Target, a prophage protein from Serratia: MKPMQLIDAQCRIEQAQQILNLWLESCNDDTDQVERTMVCAMITLLDGVPESIRAFNNGTKKTYWGPCTDDN

Starting design, an 89-residue minibinder: PSQPEEWAEALIVLLERMERRAAELGDEETRESARELRRHAKKALRAFKRGEISAGELASDLRRAFLEAIIRNPNVADVFLQVFVRMAQ

The predicted pose of the binder on its target:
């Protein structure tokens, strides 16, 4: 089995973000407060993390159009 | 409402579960990473409660620490997702 790469870690976090968004949409005023707090907390924690992993993996800032470092 | 204490405490709970899951998997490196993150999160939360750092500084510090752990050991993200999926069920 190959070691997990940064792109795989990025995908894992993106998957968690998708699940969190769906989970939050299923919440309403009757949802347990602890559950809602946990969902919101994880959304806040993960905000921007996949983009930062991508930037680190590429060696450039997200908004910068520099050369792709992964190819060389 | 975004309360930094609440999400810091939620992160600590999740890290405790990650530590246990990594131990079950025999992934000692990830277990140590989760333990270090949990210790860091507790220290940061205490500093916030003492007024030494702001809510924004707490949030940025925890996100940065989590990101750094993933970069050093990508398996952290995998164990995180495994624990998260179980909690979401």

The site was a largely helical, hydrophobic surface that included target I13, L20, W23, M42, L45 and F56, along with the charged R12. The binder met it with helices 1, 3 and 4. Each mutant was built on the incumbent, the best design so far, and compared with it. All structures and outcomes were computed, and none was confirmed by experiment.

## Mutant 1: F66W

F66W gave a poorer predicted binder. On binder helix 3, F66 had rested against target I13, L45 and L46, whereas tryptophan only grazed L45. Binder R63 also lost its hydrogen bond to the target L45 backbone, and binder L67 left target I53. The larger ring probably fitted badly and displaced its neighbours.

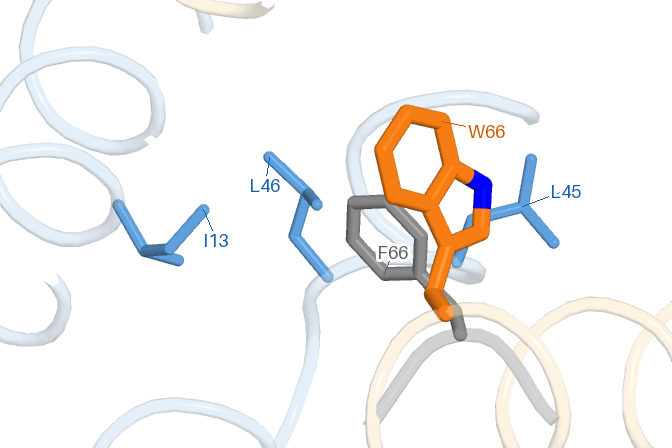
F66W is shown with the old side chain in gray, the new one in orange, and target I13, L45 and L46 in blue. In every panel, a dashed line is a polar contact in that particular model; the text counts only contacts that most of the models share.

## Mutant 2: I70V

I70V left predicted binding about the same. The helix 3 isoleucine had packed against target I13, while valine only brushed target L6, A9 and I53. A new contact between binder P74 and target L6 may have compensated.

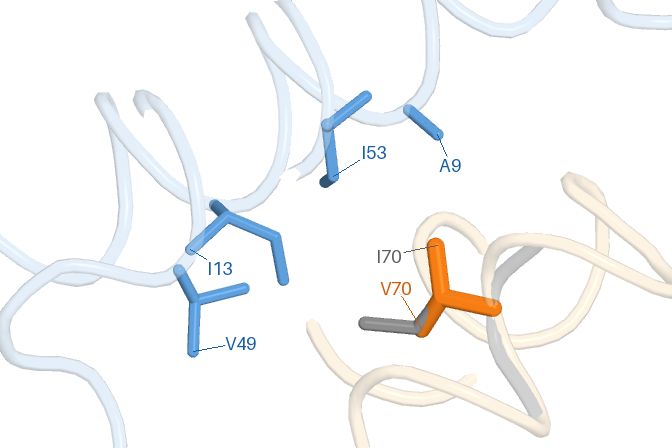
I70V is shown with target A9, I13, V49 and I53.

## Mutant 3: N75I

N75I was predicted to diminish binding sharply. On binder helix 4, N75 had made only glancing contact with target M4, yet the mutant could not be placed reliably on the target. So slight a contact did not explain the loss.

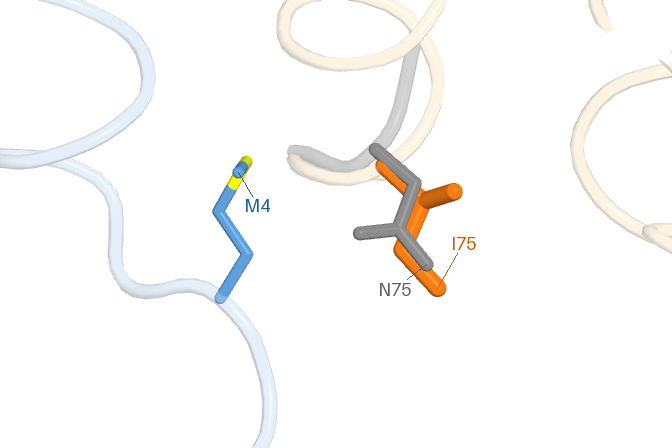
N75I is laid onto the incumbent's pose beside target M4.

## Mutant 4: F66Y and F80M

Together, F66Y and F80M made a far poorer predicted binder. Both phenylalanines, on helices 3 and 4, had contacted target I13 and L46, and the mutant had no dependable pose. Burying a hydroxyl or losing a ring could have spoiled this nonpolar cluster, but the effects could not be separated.

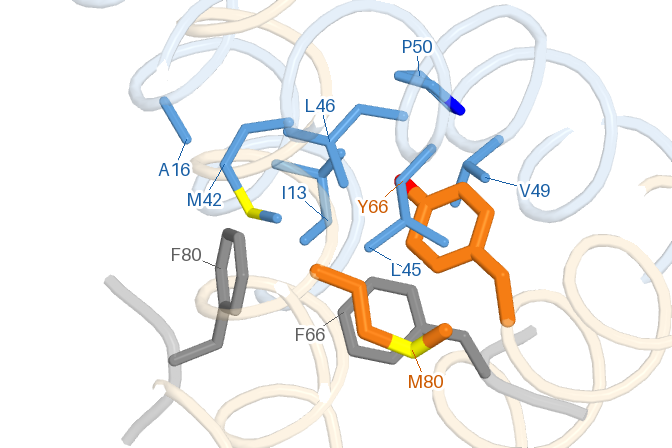
F66Y and F80M are overlaid on the incumbent's pose near target I13, M42, L45 and L46.

## Mutant 5: E6R

E6R was expected neither to help nor to hurt. The helix 1 glutamate had skimmed target T37, and arginine found no consistent partner. Binder F66 also lost contact with target L45. Position 6 seemed too peripheral for its charge to matter much.

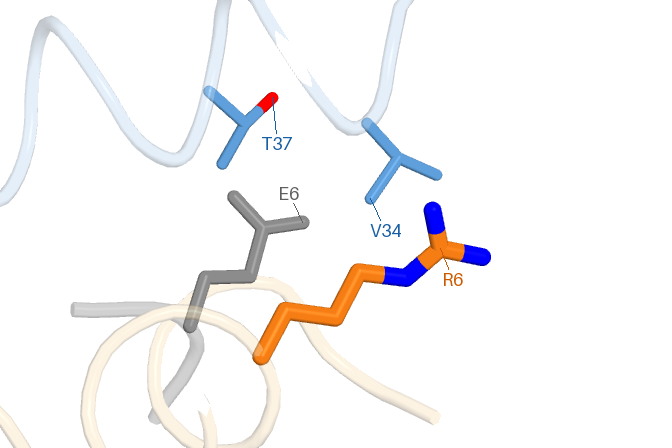
E6R is shown with target V34 and T37.

## Mutant 6: L67Y and P74K

The pair L67Y and P74K was expected to hurt binding badly. Binder L67 on helix 3 had lain against target S52 and I53, and binder P74 on helix 4 against target M4 and Q5. No reliable complex emerged. Tyrosine's bulk or the loss of proline's rigidity could have been responsible.

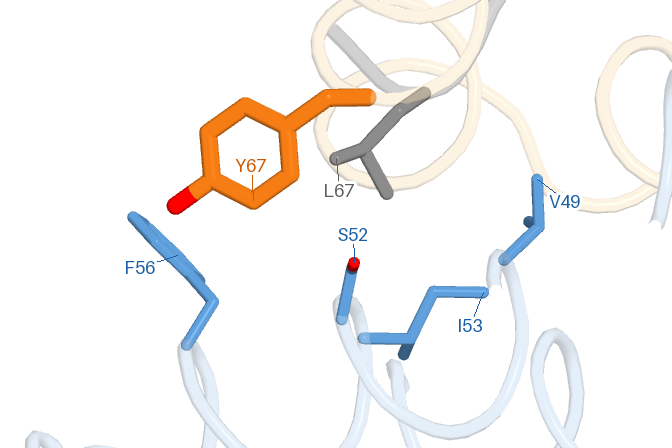
L67Y is laid onto the incumbent's pose with target V49, S52, I53 and F56.

## Mutant 7: I71A

Predicted binding diminished with I71A. Alanine on helix 3 still touched target F56, as isoleucine had, but binder F66 lost target L45. A lone methyl group presumably covered less of the target's aromatic ring.

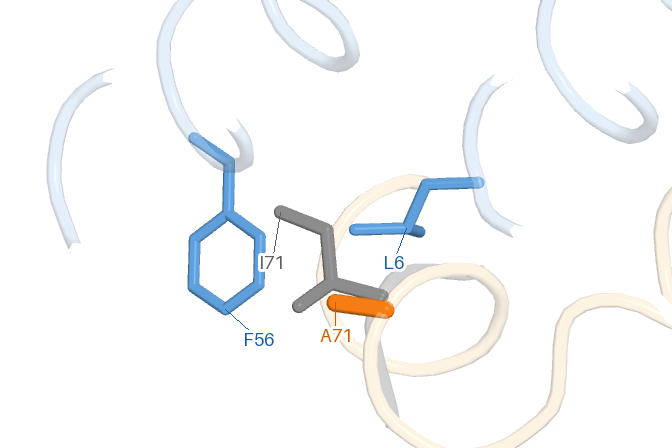
I71A is shown with target L6 and F56.

## Mutant 8: D78Y

D78Y produced a much poorer predicted binder. The helix 4 aspartate had touched target M4 and formed a salt bridge with target R12. The mutant's placement was uncertain, plausibly because neutral tyrosine could not replace that charge pair.

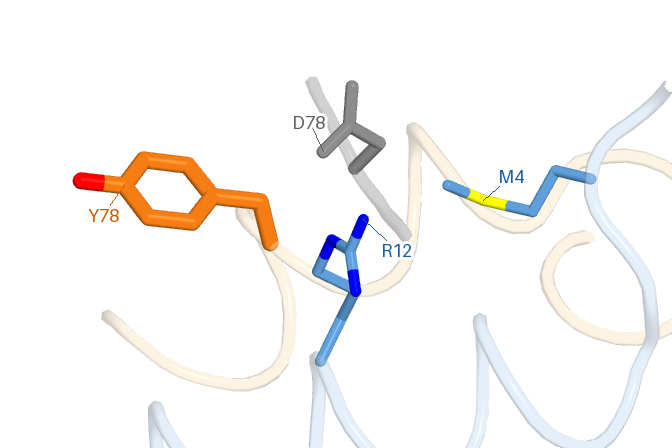
D78Y is overlaid on the incumbent's pose beside target M4 and R12.

## Mutant 9: N75H

N75H made little difference to predicted binding. Histidine on helix 4 sat more fully against target M4 than asparagine had, and binder D78 added packing against target R12. Extra contact did not by itself make a better design.

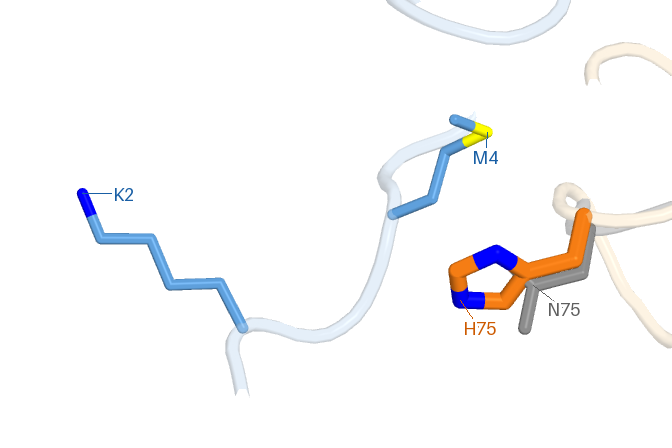
N75H is shown with target K2 and M4.

## Mutant 10: F84V

F84V was predicted to boost binding, and this mutant became the incumbent. On helix 4, phenylalanine had spanned target A16, I19, L20 and W23, of which valine kept I19 and L20. Binder F80 lost target M42, but binder M87 now reached target W23. The smaller side chain may have let the helix settle more comfortably.

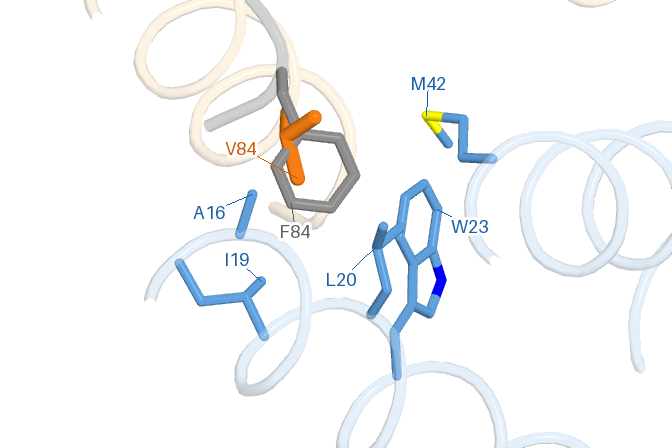
F84V is shown with target A16, I19, L20, W23 and M42.

## Mutant 11: D78Y and A88I

Combining D78Y with A88I greatly diminished predicted binding. On helix 4, tyrosine kept target M4 but lost the salt bridge to target R12. Binder I88 retained target W23 and gained target I19, which binder V84 lost. Since D78Y alone had been so costly, the missing charge was the likelier cause.

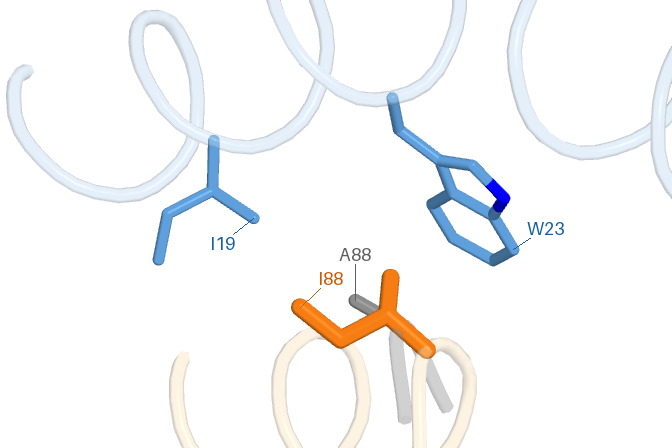
A88I is shown with target I19 and W23.

## Mutant 12: L67V

With L67V, predicted binding held roughly steady. This helix 3 position stayed against target S52 and exchanged target I53 for V49, apparently an even trade of nonpolar partners.

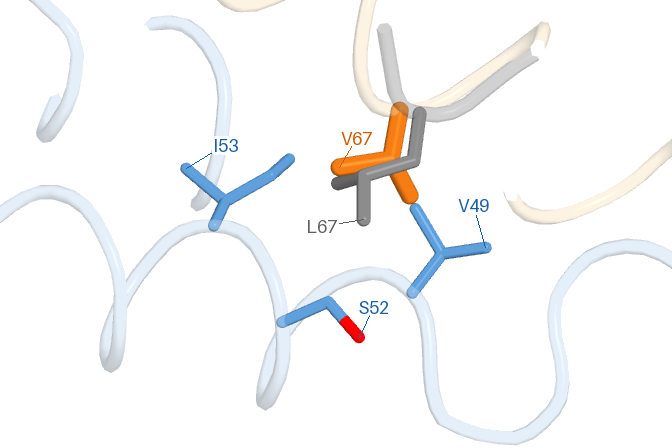
L67V is shown with target V49, S52 and I53.

## Mutant 13: W7E

W7E yielded a better predicted binder and joined F84V in the incumbent. Tryptophan and glutamate both lay against target A41 from helix 1, while binder I71 lost a contact with target L6. The large ring was evidently dispensable, though the contacts did not account for the gain.

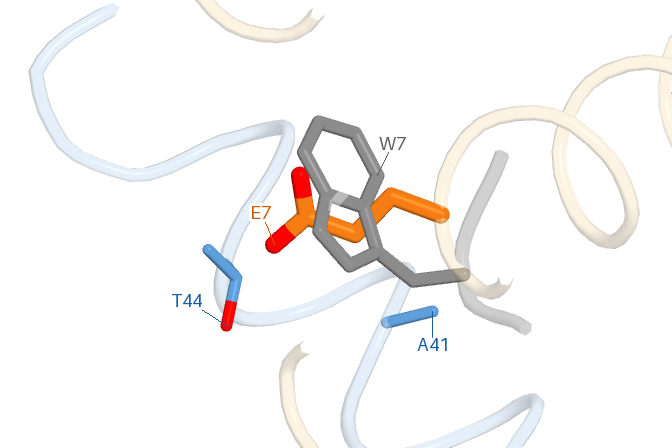
W7E is shown with target A41 and T44.

## Mutant 14: E6A and F66L

E6A with F66L left predicted binding essentially unchanged. Alanine on helix 1 remained marginal, near target T37 and A41. Leucine on helix 3 kept target L45 but gave up I13 and L46, and binder V13 lost target M38. F66W had shed the same two partners, so its penalty more likely came from bulk.

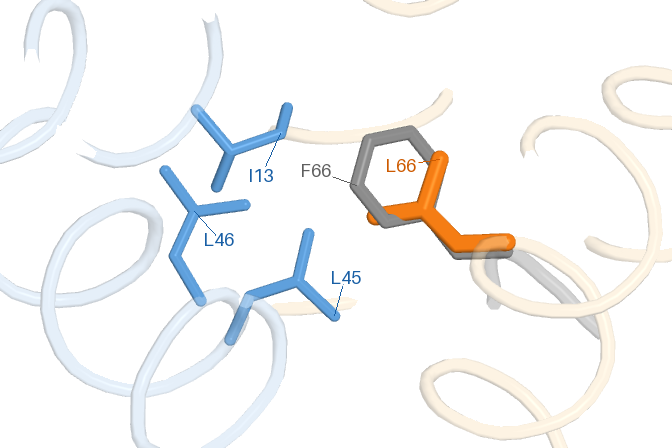
F66L is shown with target I13, L45 and L46.

## Mutant 15: E6R and L15F

E6R and L15F, both on helix 1, were together expected to help, and both entered the incumbent. Arginine merely grazed target T37, as glutamate had. Leucine had lacked a stable partner, but phenylalanine reached target L45. Binder R63 lost its hydrogen bond to that residue's backbone, and binder I70 lost target I53. E6R had been neutral in an earlier background, which pointed to the new aromatic contact, although L15F was never tried alone.

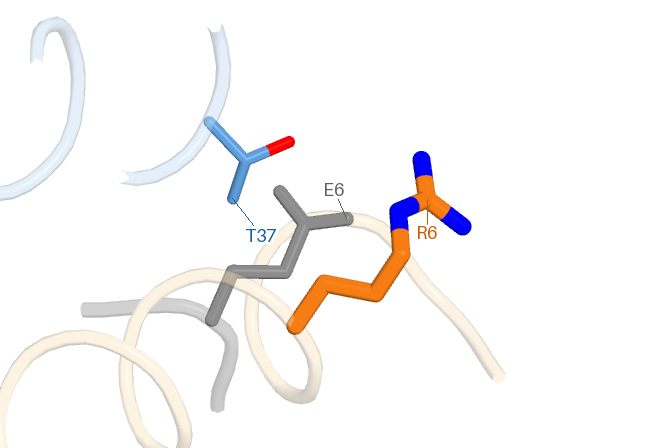
E6R is shown beside target T37.

## Mutant 16: I70D

I70D was expected to hurt severely. Isoleucine on helix 3 had covered target I13, whereas aspartate scarcely reached target A9 and I53. Binder P74 and D78 both lost target M4, although D78 gained packing against target R12. Since valine had been tolerated, the likely cost was placing a charge in nonpolar surroundings.

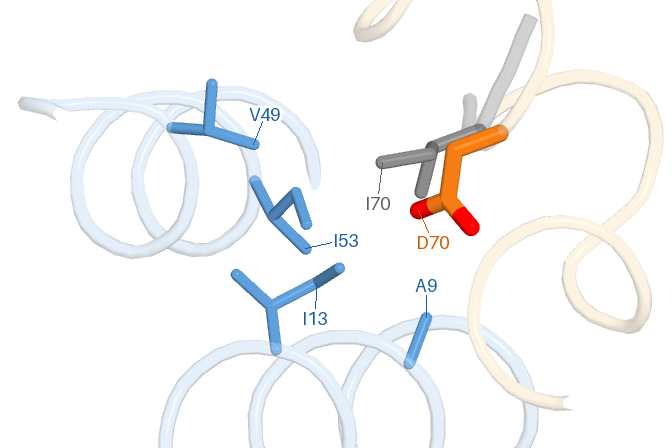
I70D is shown with target A9, I13, V49 and I53.

## Mutant 17: I71L and N75W

I71L with N75W was neither a better nor a poorer predicted binder, so the incumbent stood. Leucine on helix 3 kept target F56 and added L6 and I53. Tryptophan on helix 4 lay against target M1 and M4, where asparagine had only brushed M4. Broader contact in this region again brought no clear benefit.

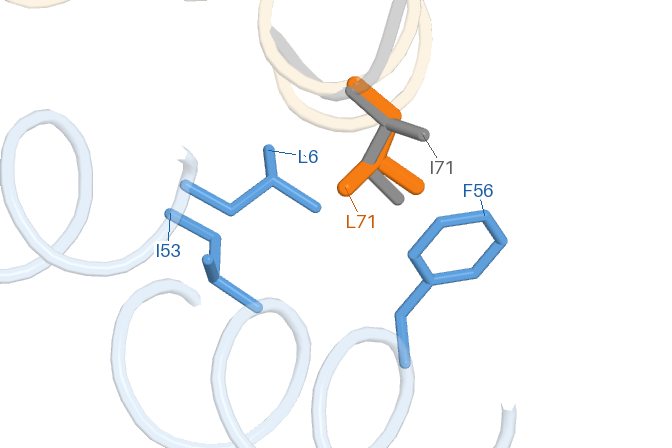
I71L is shown with target L6, I53 and F56.

## The final design and what the target favored

The best design was mutant 15, which carried E6R, W7E, L15F and F84V. It was a far better predicted binder than the start, with a confidently modelled interface.

Final sequence: PSQPEREAEALIVLFERMERRAAELGDEETRESARELRRHAKKALRAFKRGEISAGELASDLRRAFLEAIIRNPNVADVFLQVVVRMAQ

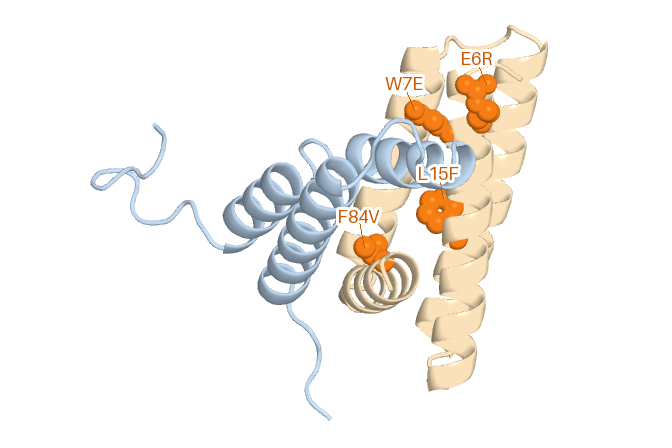
The whole final complex is shown with the target in pale blue, the binder in pale orange and the side chains that differ from the start as orange spheres.

The predictions favored a nonpolar core, with binder F66, I70, A77 and F80 around target I13. Two polar anchors accompanied it: binder D78 paired with target R12, and binder R63 hydrogen-bonded to the backbone of target T44 and D47. They also favored a sizeable aliphatic residue at binder position 71 against target F56, valine over phenylalanine at 84 against target I19 and L20, and glutamate over tryptophan at 7. Phenylalanine at 15, alongside arginine at 6, appeared useful for reaching target L45.

Modest trimming of binder positions 67 and 70 to valine was tolerated. The predictions argued against tryptophan at 66, aspartate at 70, alanine at 71, isoleucine at 75 and tyrosine in place of the acid at 78, as well as the pairs F66Y with F80M and L67Y with P74K. Overall, they favored suitable size and charge at each position over simply adding contacts.